Interviewer: What is the target, and where does the binder sit?

Designer: It is Csm2 from Veillonella, a subunit of a type III CRISPR complex. Our nanobody is modelled against two helical stretches and the loop after the second. All structures here are computer predictions, and the outcomes come from scoring their interfaces, not from measurement.

Interviewer: The target sequence is: MIQGKFNWDIDIVTKAEETIGRLRYNPKCKKTDEVFDVKYAQVRKILSSVVAIKNKLGVEQRKSKSFDKLPDSIAMEVRFLKTTFLYQAGRDKDYKYPIKSFIEDSQLVEMVECIGTDVKKFDMFCKYVEALVAFYKYRAVSVIADTNDTWNKNKPYNNQNYNQSNGNRR

The starting nanobody, numbered sequentially along its chain, is: EVQLVESGGGLVQPGGSLTLSCAASGFTIGFYRMAWYRQAPGKKRELVAGITIRGKTYYMDSVKGRFTISRDNAKNSVYLQMNSLRAEDTAVYYCAAKRPGSTNFDYWGQGTLVTVSS

In silico complex, binder last:
Amino acid sequence: MIQGKFNWDIDIVTKAEETIGRLRYNPKCKKTDEVFDVKYAQVRKILSSVVAIKNKLGVEQRKSKSFDKLPDSIAMEVRFLKTTFLYQAGRDKDYKYPIKSFIEDSQLVEMVECIGTDVKKFDMFCKYVEALVAFYKYRAVSVIADTNDTWNKNKPYNNQNYNQSNGNRR
Amino acid sequence: EVQLVESGGGLVQPGGSLTLSCAASGFTIGFYRMAWYRQAPGKKRELVAGITIRGKTYYMDSVKGRFTISRDNAKNSVYLQMNSLRAEDTAVYYCAAKRPGSTNFDYWGQGTLVTVSS
């Protein structure tokens, strides 16, 4: 069994948010699914691949009740995700290689290489990919909704002067 | 912990230039409008420059053409390039972050002092 080098002790939700926060804008976009140079359909393909494996695992767990390791067939499908991601990256011919860059920045390959038969790591990976899609949609909608409306000038500091420790922080 | 930390302030002669930086931690600026405010002694805090999530900019009239706001989501940072500085630009400058759906700015920095004096 080959161990990867990815450090799973990070907050994967924060990682997903940061990864999506770095996506580059598509300057010709008017639709939420084309706001970034990485298209929604492309991110959805990644999620679909992962969900397909997750669903197969659910069927196997109802049969055998094994909760500590992925069945070998499922573990092989998880390892094969590396090939799927690299194929999507390798076919990227767009200016500045947005899909290749996204797959690299998100570290999807590195994560998959570290899963092996570990059910908890696979579960965390699934949650990470779901988070990527969720943050993508939220940011895309926020960008579209972010028209050049009135800038709010009346936000008060509710603490005394401009003290960083004022009582409404945390 | 959420923080906005401004830097780059200092003393400069009229006509000089400064670049202010604002580094964010604990949140991702890619989801926020960012702005620079300033407050001179005895005066109300005023919006100097703003930049939307997609990068569209706003400037108050007295700084337009002299100041440039920019953002670098990869470095989680916002900048204010200040050129052709005048005595009236003397103030504490604050970085602020706002979600598009919010009526108010959610996060504020501690400020950095800019003094323009002979």
């Amino acid at each position: 069994m080959i161990q990867g080098k990815f450090n799973w002790d990070i907050d994967i939700v924060t990682k997903a948010e940061e990864t999506i926060g770095r996506l580059r804008y598509n300057p010709k976009c008017k639709k939420t699914d084309e706001v970034f140079d990485v298209k929604y359909a492309q991110v959805r393909k990644i999620l679909s691949s992962v969900v397909a494996i997750k669903n197969k695992l659910g069927v196997e767990q109802r049969k055998s009740k094994s909760f500590d390791k992925l069945p070998d067939s499922i573990a092989m499908e998880v390892r094969f995700l590396k090939t799927t991601f690299l194929y999507q990256a390798g076919r990227d011919k767009d200016y500045k290689y947005p899909i290749k860059s996204f797959i690299e920045d998100s570290q999807l390959v590195e994560m998959v290489e570290c899963i092996g038969t570990d059910v908890k790591k696979f579960d965390m990976f699934c949650k990470y990919v779901e988070a990527l899609v969720a943050f993508y949609k939220y940011r895309a909608v926020s960008v579209i909704a972010d028209t050049n409306d009135t800038w709010n000038k009346n936000k008060p500091y509710n603490n005394q002067n401009y003290n960083q420790s004022n009582g409404n922080r945390r | 912990e959420v923080q906005l930390v401004e830097s780059g302030g200092g003393l400069v002669q009229p006509g000089g230039s400064l670049t202010l930086s604002c580094a964010a931690s604990g949140f991702t600026i890619g989801f926020y409008r960012m702005a620079w405010y300033r407050q001179a002694p005895g005066k109300k805090r005023e919006l100097v420059a703003g930049i939307t999530i997609r990068g569209k900019t706003y400037y108050m009239d007295s700084v337009k053409g002299r100041f440039t706001i920019s953002r670098d989501n990869a470095k989680n940072s916002v900048y204010l390039q200040m050129n052709s500085l005048r005595a009236e630009d003397t103030a504490v400058y604050y970085c602020a972050a706002k979600r598009p759906g919010s009526t108010n700015f959610d996060y504020w920095g501690q400020g950095t002092l800019v003094t323009v004096s002979s």

What does the CDR1 mutation F31M do?

Designer: It underperforms in silico. The binder's F31 rests against E17, G21, F135, Y138 and R139, spanning both target helices. With methionine there is no reliable pose, so I can only infer that a flexible, unbranched chain fills this patch poorly. The start remains the working design.

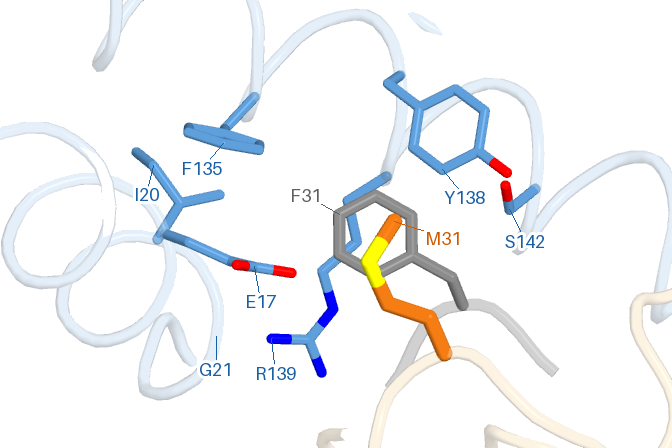
F31M near target F135, Y138 and R139, with the old side chain gray, the new one orange and target residues blue. Each close-up shows one of several predicted models, with close polar atoms joined by dashes; the discussion ignores those that don't recur across predictions.

Interviewer: And I53F, in CDR2?

Designer: That variant is inferior by the score. I53 lies against the target's S142, V143 and D146, and its backbone hydrogen-bonds to D146. The phenylalanine variant cannot be placed with confidence, perhaps because the ring is too bulky here. Isoleucine stays.

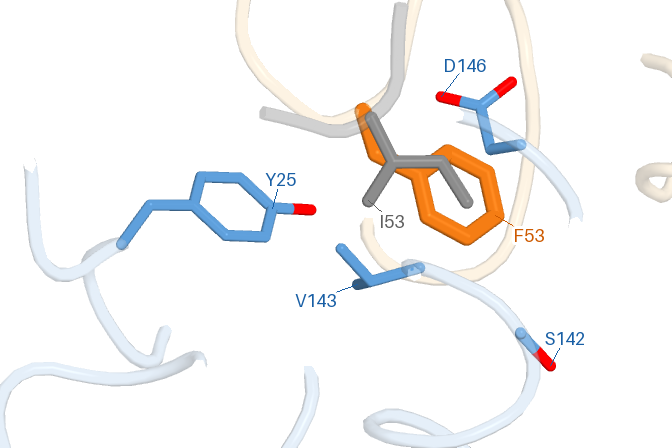
I53F beside target Y25, S142, V143 and D146.

Interviewer: What about T28A, in CDR1?

Designer: The modelled interface improves. Threonine touches the target's E18, while alanine touches both E17 and E18. The pose shifts, and binder T52 loses contact with target D146. A smaller side chain may let CDR1 settle closer to the helix. T28A enters the working design.

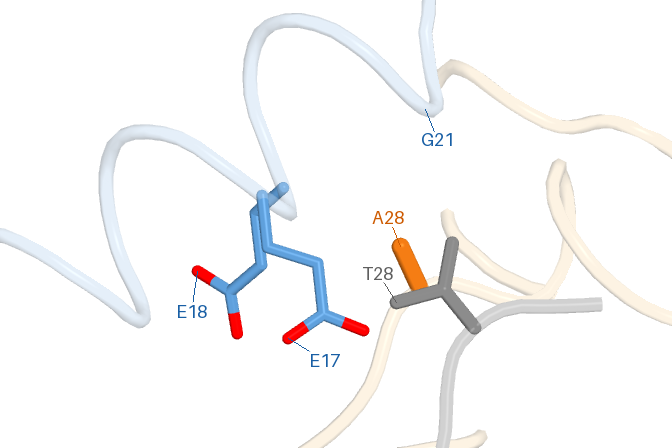
T28A with target E17, E18 and G21.

Interviewer: How do G30Y in CDR1 and T103Q in CDR3 fare together?

Designer: The pair is computed to be unfavorable and is dropped. G30's backbone hydrogen bond to target R139 gives way to tyrosine packing against G21 and R22. Position 103, previously without a steady partner, only grazes target K155. The shifted pose adds contacts for binder R33 and Y58, but F31 loses target F135 and I53 loses V143. Tyrosine may displace CDR1, though neither mutation is isolated.

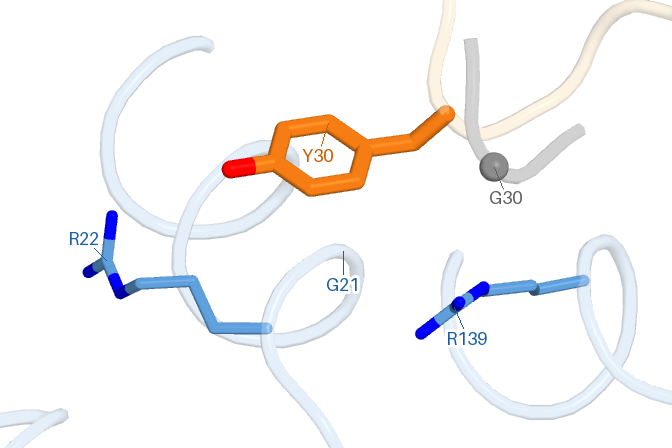
G30Y with target G21, R22 and R139.

Interviewer: What happens with M34Y, in CDR1?

Designer: The modelled interface deteriorates, so methionine stays. Both side chains merely brush the target's W151, and although the pose moves, the contacts don't explain the loss.

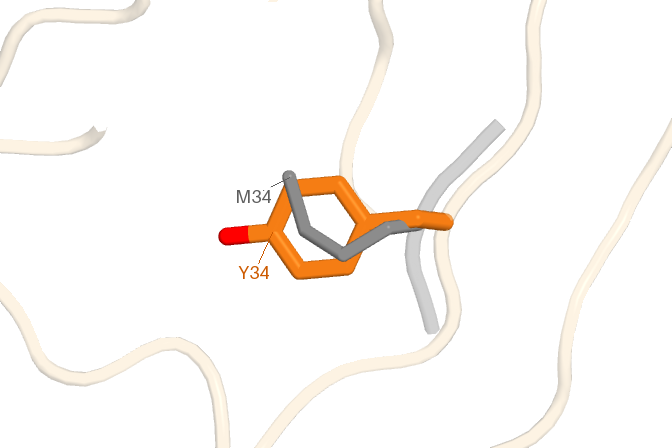
M34Y, with no target residue near enough to draw.

Interviewer: And Y58K, in CDR2?

Designer: It is about level by the score and isn't kept. The pose shifts, but lysine leans on target W151 as tyrosine does, plausibly through its hydrocarbon stem.

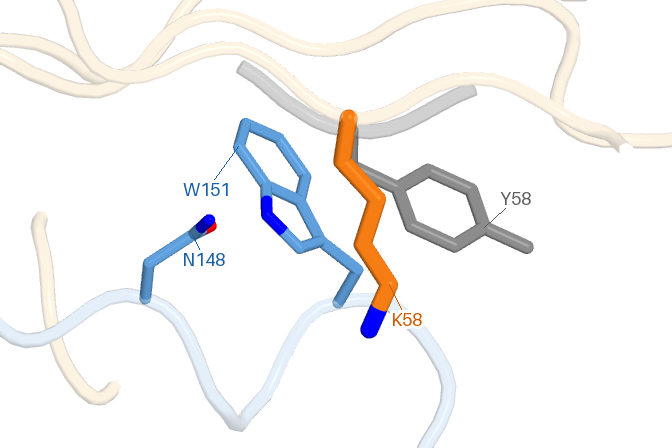
Y58K beside target N148 and W151.

Interviewer: What does I51M do in the same loop?

Designer: The modelled interface is of much the same quality, despite some movement. Either residue only skims target W151, suggesting that this position contributes little directly. The working design keeps isoleucine.

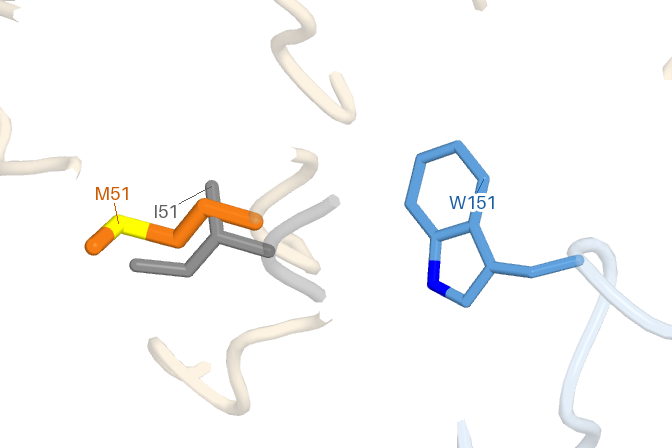
I51M near target W151.

Interviewer: How about G30Q in CDR1 with R54F in CDR2?

Designer: That variant is far inferior by the score and is discarded. In the working design, G30's backbone bonds to target R139 and R54 lies against V143, but the variant has no dependable pose to compare. Glycine may allow a backbone shape that larger residues resist, or phenylalanine may suit the edge of the site poorly. I can't separate the two.

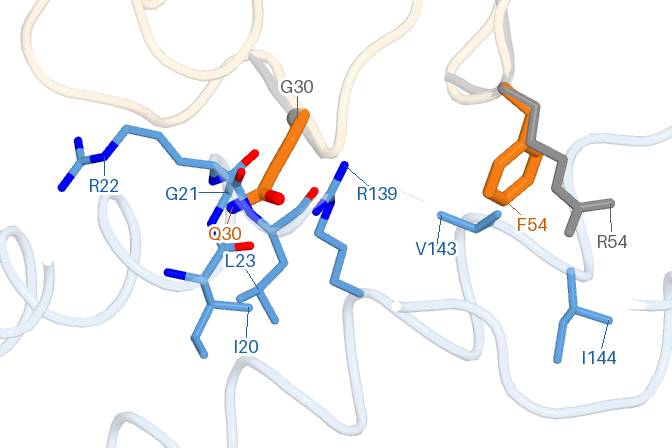
G30Q and R54F laid onto the earlier design's pose, near target G21, R22, R139, V143 and I144.

Interviewer: What comes of I53T?

Designer: It is computed to be roughly neutral. Isoleucine packs against target S142, V143 and D146, with backbone bonds to Y25 and D146. Threonine retains only the D146 contacts but adds a hydrogen bond to that residue, while binder R54 gains one to the backbone of target I144. Polar gains may offset lost packing. It isn't carried forward.

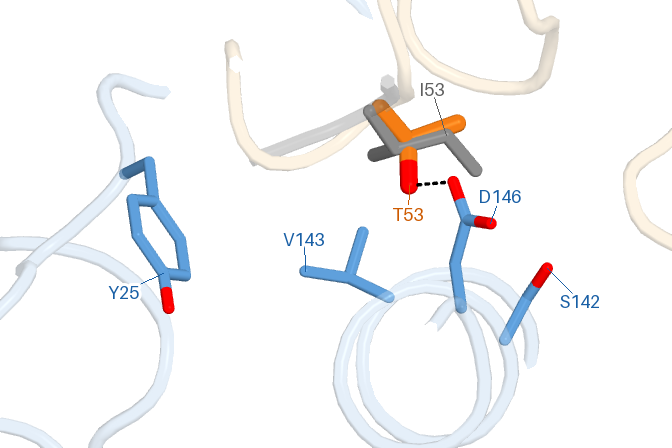
I53T among target Y25, S142, V143 and D146.

Interviewer: And Y58S?

Designer: In silico it about matches the working design, which stands. Even serine touches target W151 in the adjusted pose, so the aromatic ring seems dispensable.

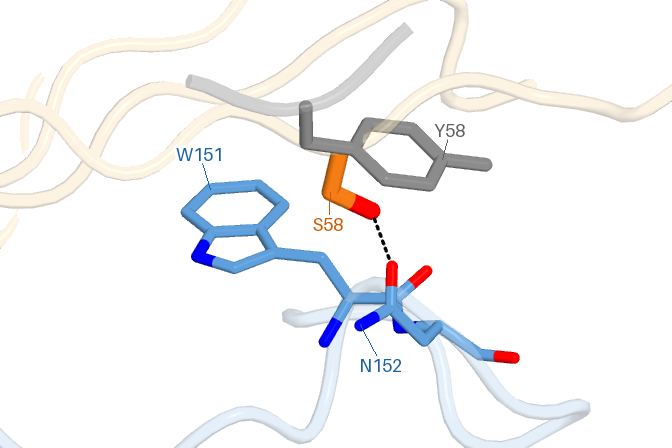
Y58S with target W151 and N152.

Interviewer: What about F31L together with K98E in CDR3?

Designer: By the score, little changes. Leucine holds target E17, F135, Y138 and R139 but lacks phenylalanine's contacts with I20 and G21. Where K98 has no steady partner, glutamate forms a salt bridge with target K155. Framework residues Y37 and L47 also gain hydrogen bonds to the target loop's backbone. The effects may cancel or each be small, and the pair is set aside.

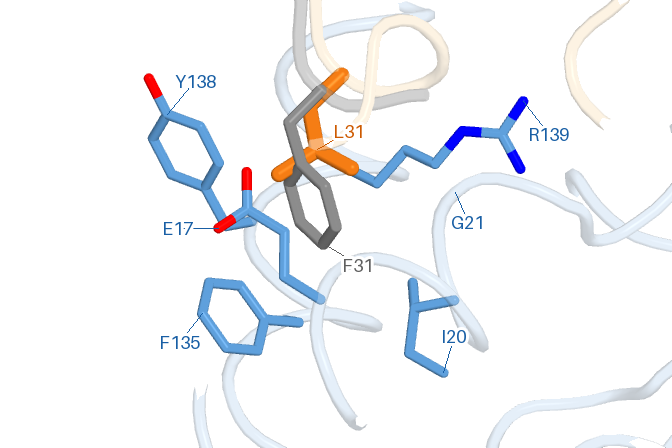
F31L with target E17, I20, G21, F135, Y138 and R139.

Interviewer: And F31A with K98A?

Designer: This pair underperforms severely in silico, yields no trustworthy pose and is dropped. K98 has no stable target contact to lose, whereas F31 bridges two helices. Removing that hydrophobic bulk is the likelier cause, though the pairing leaves it unproven.

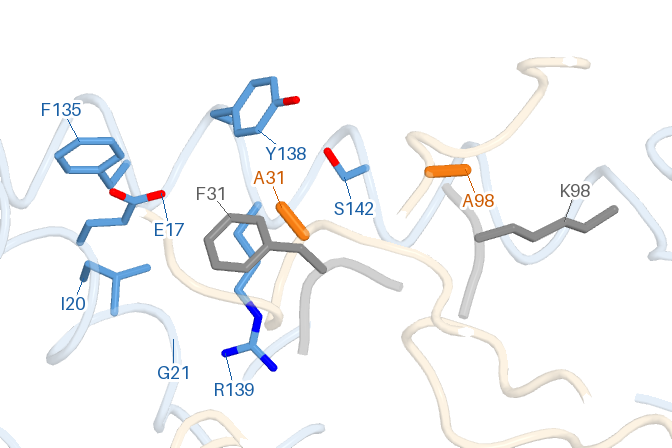
F31A and K98A, with target residues including E17, F135, Y138 and R139.

Interviewer: How does T103E fare, in CDR3?

Designer: Its computed effect is about neutral. Glutamate makes a salt bridge to target K155 where threonine has no lasting contact, and binder T52 regains target D146. The cost of stripping water from the charges may offset their attraction. Threonine stays.

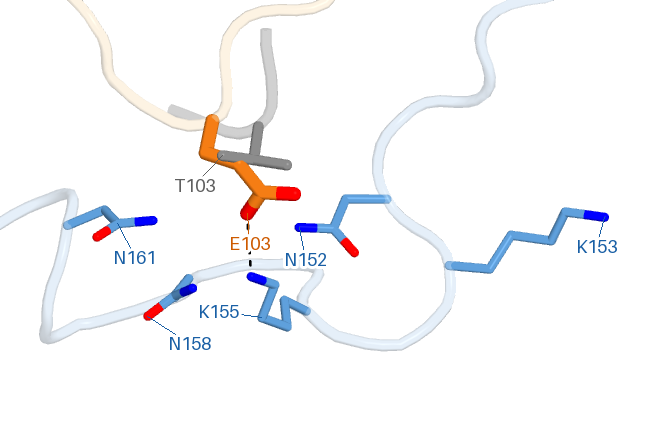
T103E near target N152, K153 and K155.

Interviewer: What about Y58R?

Designer: The modelled interface holds roughly steady, and tyrosine is retained. Arginine also rests on target W151. With lysine and serine behaving alike, this position seems fairly indifferent to size or positive charge.

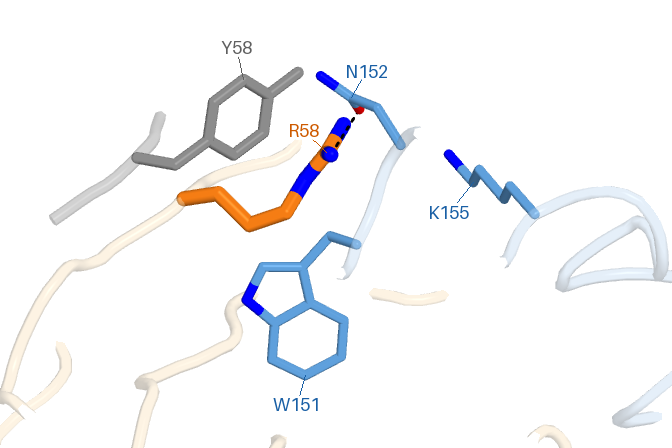
Y58R beside target W151, N152 and K155.

Interviewer: And I53L?

Designer: It outperforms the working design in silico and is adopted. Leucine keeps the same packing against target S142, V143 and D146 and the backbone bonds to Y25 and D146. The pose shifts, and binder R33 loses a bond to the backbone of target N148, so the contacts don't account for the gain. Moving the branch away from the backbone may give an easier fit.

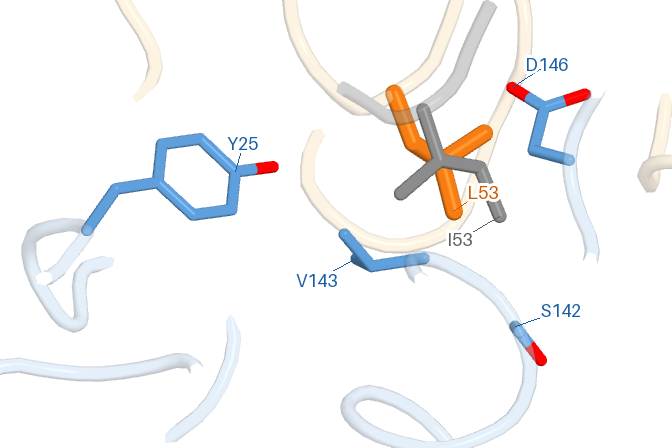
I53L among target Y25, S142, V143 and D146.

Interviewer: What does F31L do alongside P100V in CDR3?

Designer: That variant is superior by the score, and both mutations are kept. L31 again covers target E17, F135, Y138 and R139 while giving up I20 and G21. Proline touches target D146, whereas valine reaches A145 too, and binder A28 gains a backbone hydrogen bond to target E17. Replacing proline may let CDR3 settle against the helix end, but neither mutation appears alone, so the credit belongs to the pair.

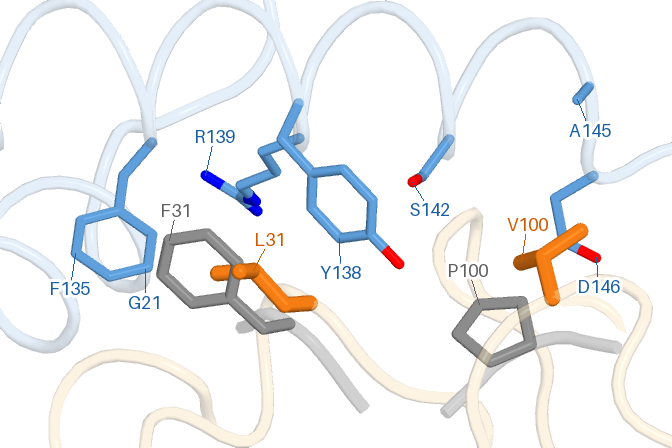
F31L and P100V with target F135, Y138, R139, A145 and D146.

Interviewer: Which design ranks highest overall?

Designer: The one carrying T28A, F31L, I53L and P100V. It is far superior to the start by the score, and its interface is predicted with confidence.

Its sequence is: EVQLVESGGGLVQPGGSLTLSCAASGFAIGLYRMAWYRQAPGKKRELVAGITLRGKTYYMDSVKGRFTISRDNAKNSVYLQMNSLRAEDTAVYYCAAKRVGSTNFDYWGQGTLVTVSS

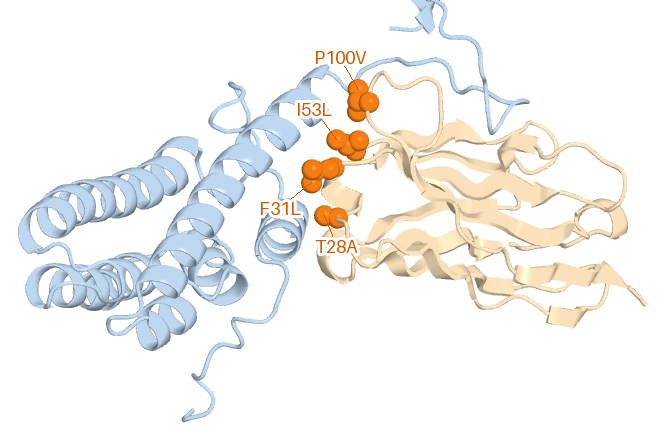
The whole final complex, with the target pale blue, the binder pale orange and side chains that differ from the start as orange spheres.

Interviewer: So what does this target want from a binder?

Designer: The predictions favor well-fitted hydrophobic side chains against the helices. On the binder, that means a small alanine at 28, leucine or phenylalanine at 31, leucine at 53, and valine at 100 in company with L31. Around these, the best model retains G30's backbone bond to target R139, R33's salt bridge to D146 and R54's contact with V143. Binder R33, L47, Y58 and F105 surround target W151, with position 58 accepting varied side chains.

Variants adding a salt bridge to target K155 bring no clear computed benefit. The predictions disfavor methionine at 31, phenylalanine at 53 and tyrosine at 34. On the weaker evidence of paired mutations, they also argue against alanine at 31, phenylalanine at 54 and a large residue in place of G30.